Our target is a bacterial acetyltransferase of the GNAT family.

Target sequence: MLQEGFLMRPMQSGKDLLKITHRFLFPWSTPEKTQTIWETYALEQEEGIRTVFVIENQNEILGYGSLLRKSENPTFQGSNIPEVNAIWIDESCRRQGLGKALIQVIECLAIEEGYHQIGIGVGLYQDYGPAQRLYFQLGYIPDGNGITYKGAITKPGESYPLDDDLLLWLVKPLAKT

Starting minibinder: GKESEKALEVLKSGGYALLKPEDGKLLIAYLPVPPDTTEEEIEKRFKEKIKNMPDDPDLVVEDD

All the structures and binding effects that follow are computed predictions, not measurements.

## A to S at position 17

We begin in the binder's first strand, with A to S at position 17. Predicted binding is far weaker than for the starting design. A17 makes a backbone-to-backbone hydrogen bond with target M8, but the variant cannot be placed confidently on the target. Serine has the same backbone, so its polar hydroxyl is the likely problem.

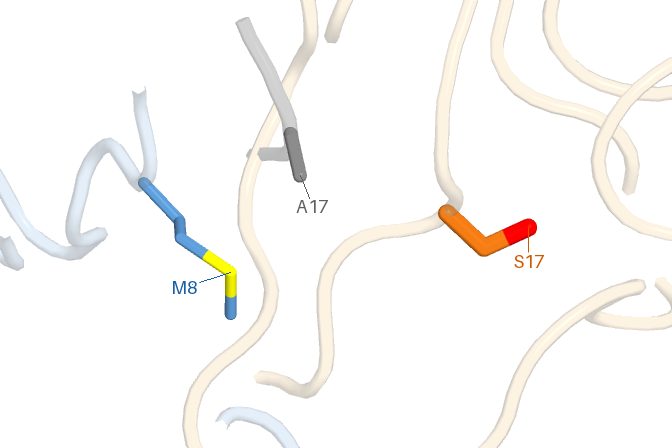
A to S at position 17 near target M8, overlaid on the earlier pose, with the old side chain gray, the new one orange and the target blue. Here and below, any dashes link polar atoms that lie close in one sampled model; the discussion ignores those that don't recur across predictions.

## L to E at position 18

Next door, L to E at position 18 is predicted to diminish binding sharply. The leucine rests against target L7, and with glutamate no reliable complex emerges. A charge is probably a poor partner for that hydrophobic side chain.

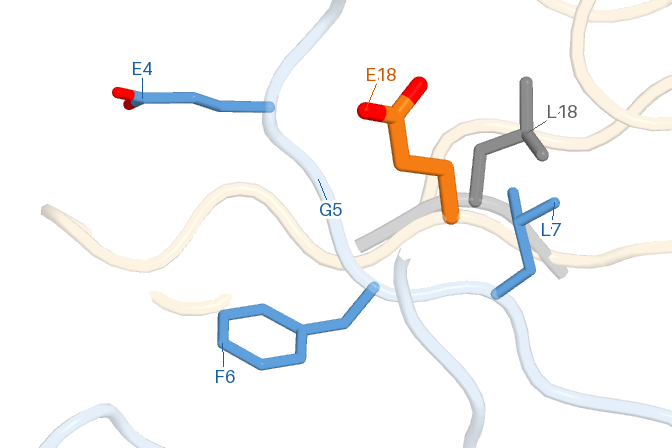
L to E at position 18, with target E4, G5, F6 and L7.

## L to A at position 19

One step further along, L to A at position 19 is expected to hurt. L19 pairs its backbone with target F6 and nestles among target F6, M8, I55 and L98. The variant's placement is uncertain, plausibly because a methyl group cannot fill that hydrophobic patch. The starting design remains the running best.

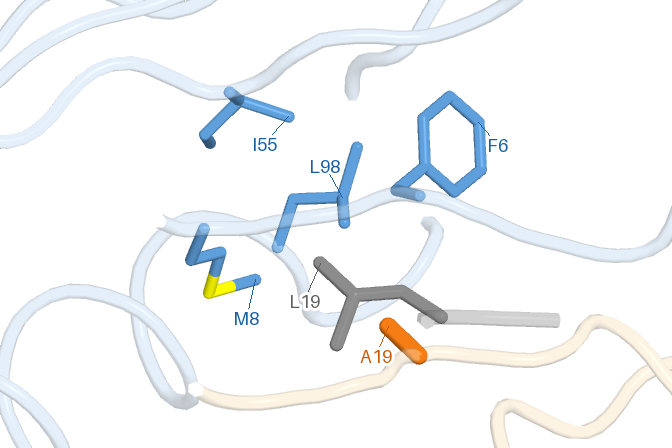
L to A at position 19, among target F6, M8, I55 and L98.

## E to I at position 3

Now take E to I at position 3, in the binder's opening loop. This is predicted to boost binding. The glutamate has no steady partner, whereas isoleucine lies against target Q104, presumably burying more surface. Elsewhere, binder L19 reaches target A101. At target K100, binder V61 loses contact and binder E62 trades a backbone hydrogen bond for a salt bridge. We carry I3 forward.

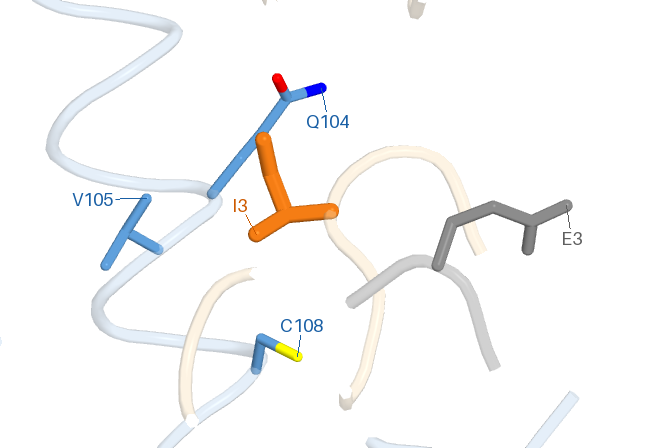
E to I at position 3 near target Q104, V105 and C108, with the old binder overlaid on the new pose.

## A to L at position 17

Back in the first strand, we try A to L at position 17, and predicted binding is much stronger. Leucine keeps the backbone hydrogen bond to target M8 and also packs against that methionine, although binder L19 lets go of target A101. The likely gain is hydrophobic contact that alanine is too short to make. This becomes the running best.

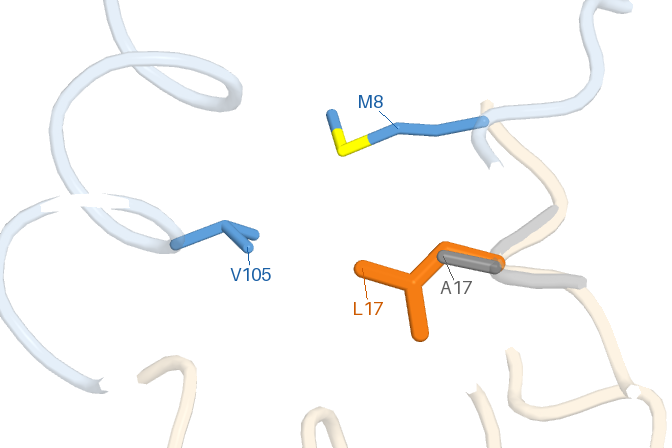
A to L at position 17, beside target M8 and V105.

## Positions 17, 62 and 64

Three mutations now come together: L to Y at position 17, E to Q at position 62 and D to Q at position 64. The variant is far inferior by the score, and we keep none of them.

Tyrosine retains the contacts with target M8 and adds V105. Binder Q62 touches target K100 without the former salt bridge, and position 64 adds target G97 to its contact with Q96. Meanwhile, binder I3, L8 and L11 lose target A101, L109 and P10, respectively. The ring may be nudging the first helix away, but this variant cannot separate the three effects.

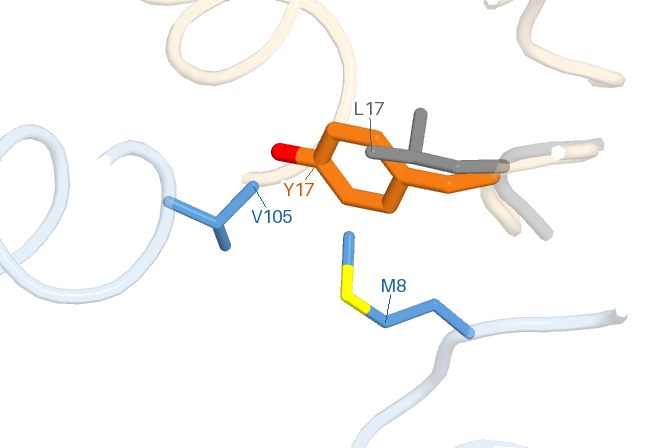
L to Y at position 17, beside target M8 and V105.

## Y to W at position 16

What about Y to W at position 16, in the first strand? It is predicted to diminish binding. Either ring lies against target L7 and R9, while binder L19 loses target I55. The local contacts offer no clear explanation, and tyrosine stays.

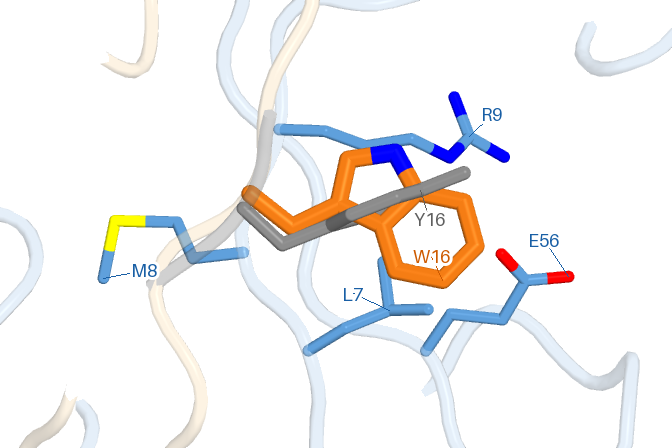
Y to W at position 16, with target L7, M8, R9 and E56.

## Y to M at position 16

With Y to M at position 16, predicted binding is essentially unchanged. Methionine covers the same target residues, L7 and R9, so a ring seems unnecessary. Binder L19 gains target L7 and again loses I55, which suggests that this loss alone does not explain the tryptophan result. The running best stands.

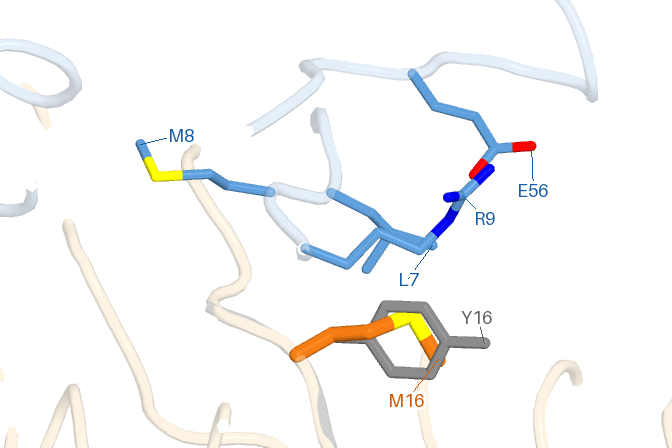
Y to M at position 16, with target L7, M8, R9 and E56.

## E to I at position 62

Over in the third strand, E to I at position 62 is expected to help. The salt bridge to target K100 gives way to packing against K100 and A101. Remember that lysine has a long hydrocarbon stem, and covering it may be worth more than pairing with its charge. Binder I3 also gains a backbone hydrogen bond to target Q104, and binder L19 exchanges target I55 for L7. We keep I62.

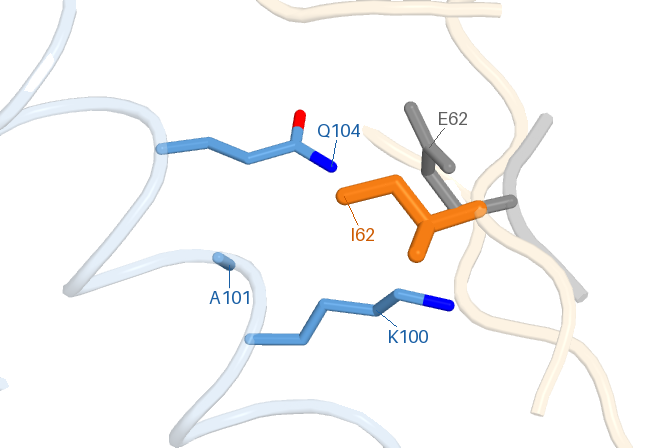
E to I at position 62, near target K100, A101 and Q104.

## L to F at position 17

Next comes L to F at position 17, for which predicted binding is far weaker. Phenylalanine preserves the contacts with target M8 and reaches V105, and binder I3, L11 and K12 pick up contacts too. However, I3 loses target A101 and its hydrogen bond to Q104, and binder L8 loses target L109.

The tyrosine variant also loses A101 and L109, so an aromatic ring here may be too bulky for the neighbors to sit well. Leucine stays.

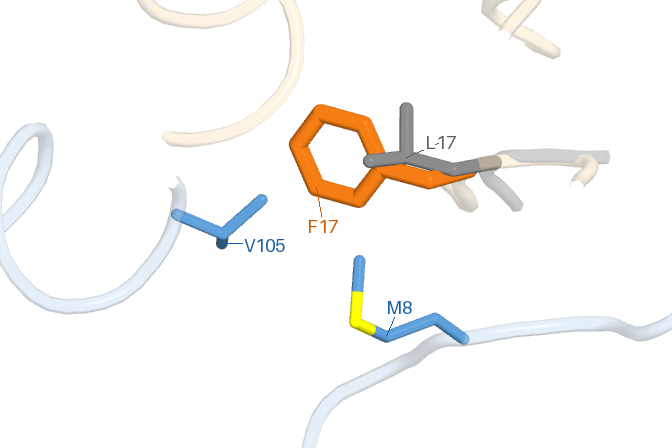
L to F at position 17, beside target M8 and V105.

## K to G at position 12

In the first helix, K to G at position 12 comes out about level by the score. The salt bridge to target E112 disappears, glycine finds no steady partner, and binder E5 now touches E112 despite their like charges. That bridge apparently contributes little, though the running best retains K12.

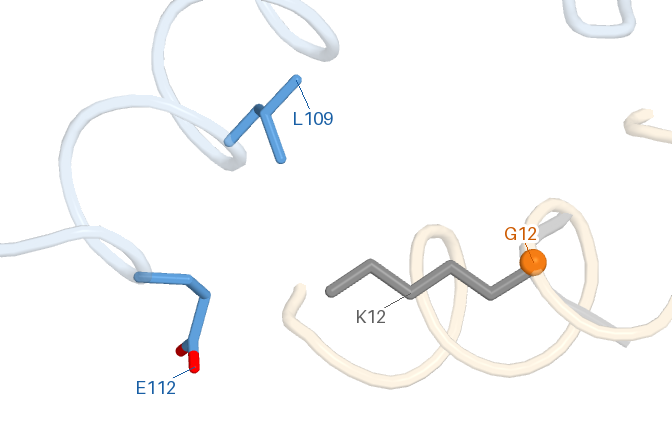
K to G at position 12, near target L109 and E112.

## L to K at position 17

Now consider L to K at position 17. It is expected to hurt badly. Where leucine hydrogen-bonds and packs with target M8, the lysine variant has no dependable bound arrangement. Burying a charge beside target M8 and V105 is probably too costly, and we stay with leucine.

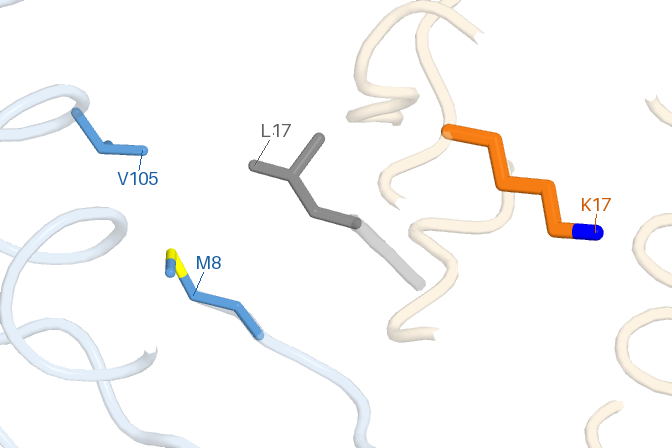
L to K at position 17 near target M8 and V105, overlaid on the earlier pose.

## Positions 5, 50 and 64

This variant combines E to L at position 5, I to F at position 50 and D to I at position 64. It is superior by the score, and all three carry forward.

In the first helix, E5 only grazes target C108, while L5 settles against C108 and E112. At the binder's tail, D64 brushes the target around R95 to K100, while I64 packs against R95 and Q96. Position 50, in the second helix, loses its contact with target E4 and finds no steady replacement.

Elsewhere, target L7 passes from binder L18, L19 and F46 to binder I42. Binder L19 regains target I55, and binder E39 meets target M1. Replacing loosely engaged acids with hydrophobic residues may explain the gain, but we cannot credit any single mutation.

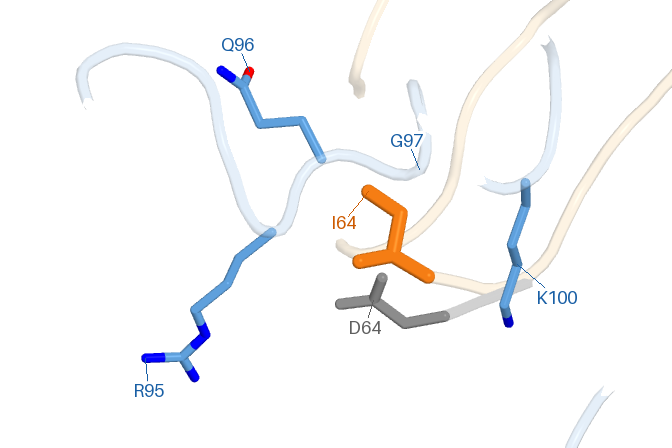
D to I at position 64, with target R95, Q96, G97 and K100.

## L to V at position 8

Returning to the first helix, L to V at position 8 leaves predicted binding about the same. The shorter valine keeps target C108 and L109 but loses E112, while binder L5 gains target I111. There seems to be some latitude in size here. The running best keeps L8.

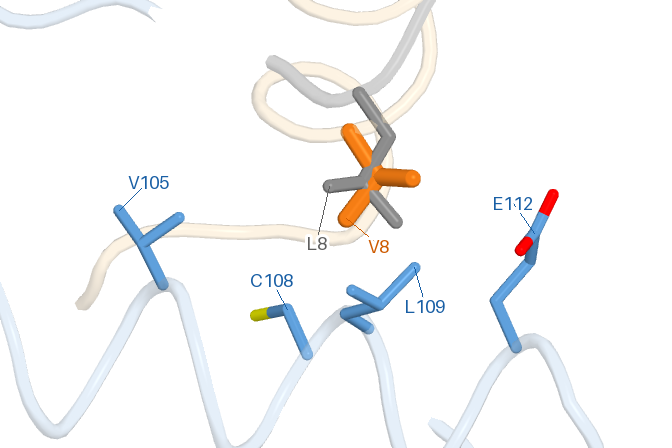
L to V at position 8, facing target V105, C108, L109 and E112.

## Positions 5, 26 and 64

Here we have L to S at position 5, L to Y at position 26 and I to H at position 64. Together they are predicted to diminish binding greatly. In the running best, L5 contacts target C108 and E112, L26 in the second strand contacts target G97 and L98, and I64 contacts target R95 and Q96. The variant gives no trustworthy complex to compare. Added polarity or crowding could be responsible, and we keep none of the three.

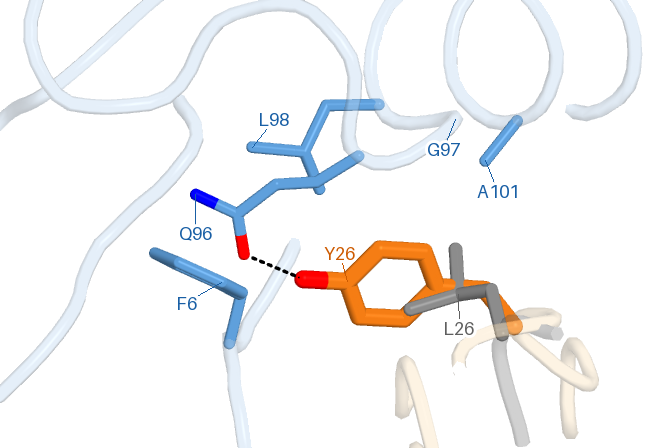
L to Y at position 26, with target F6, Q96, G97, L98 and A101.

## L to H at position 19

With L to H at position 19, the variant is far inferior by the score. Leucine pairs with the backbone of target F6 and sits among F6, M8, I55 and L98, whereas histidine leaves the binder's placement unresolved. Taken with the alanine result, this suggests that the patch needs both enough bulk and a nonpolar surface.

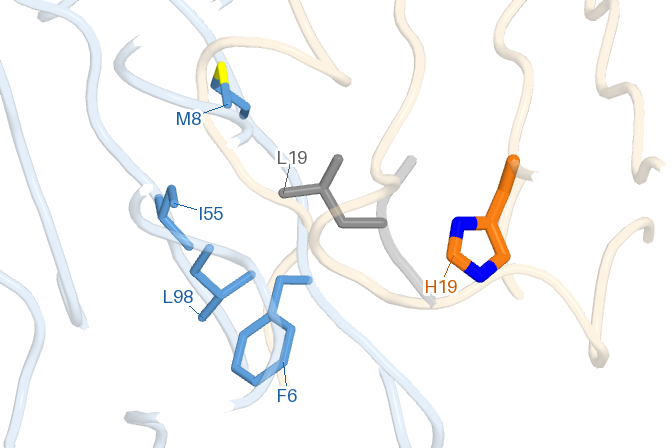
L to H at position 19 among target F6, M8, I55 and L98, overlaid on the earlier pose.

## What this target wants

Our best design overall is: GKISLKALEVLKSGGYLLLKPEDGKLLIAYLPVPPDTTEEEIEKRFKEKFKNMPDDPDLVVIDI

It carries E to I at position 3, E to L at position 5, A to L at position 17, I to F at position 50, E to I at position 62 and D to I at position 64. Its modelled interface is confident, and its predicted binding is far stronger than the starting design's.

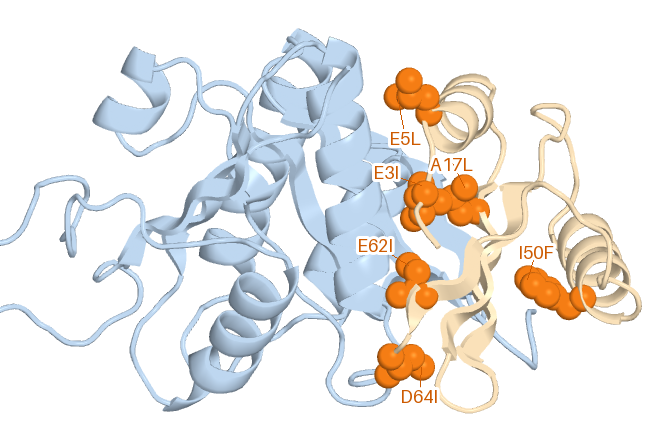
The final complex, with the target pale blue, the binder pale orange and the side chains that differ from the start as orange spheres.

So what do the predictions favor? At the center, they favor a binder strand that pairs its backbone with target M8 and F6, with leucine at positions 17 and 19. At 17, alanine appears too small, and serine, lysine and aromatic rings are best avoided. At 19, both alanine and histidine fall short. On the same strand, leucine is preferred to glutamate at 18, and tyrosine or methionine to tryptophan at 16.

Around that center, they favor aliphatic side chains along the target's loop and helix from R95 to E112. Isoleucine outranks glutamate at binder positions 3 and 62, and either leucine or valine serves at 8. Support for binder L5, L26 and I64 comes only from combined mutations. The salt bridges from positions 12 and 62 appear dispensable. Above all, the predictions favor hydrophobic side chains sized to fit, with no charge or extra bulk in the middle of the paired strand.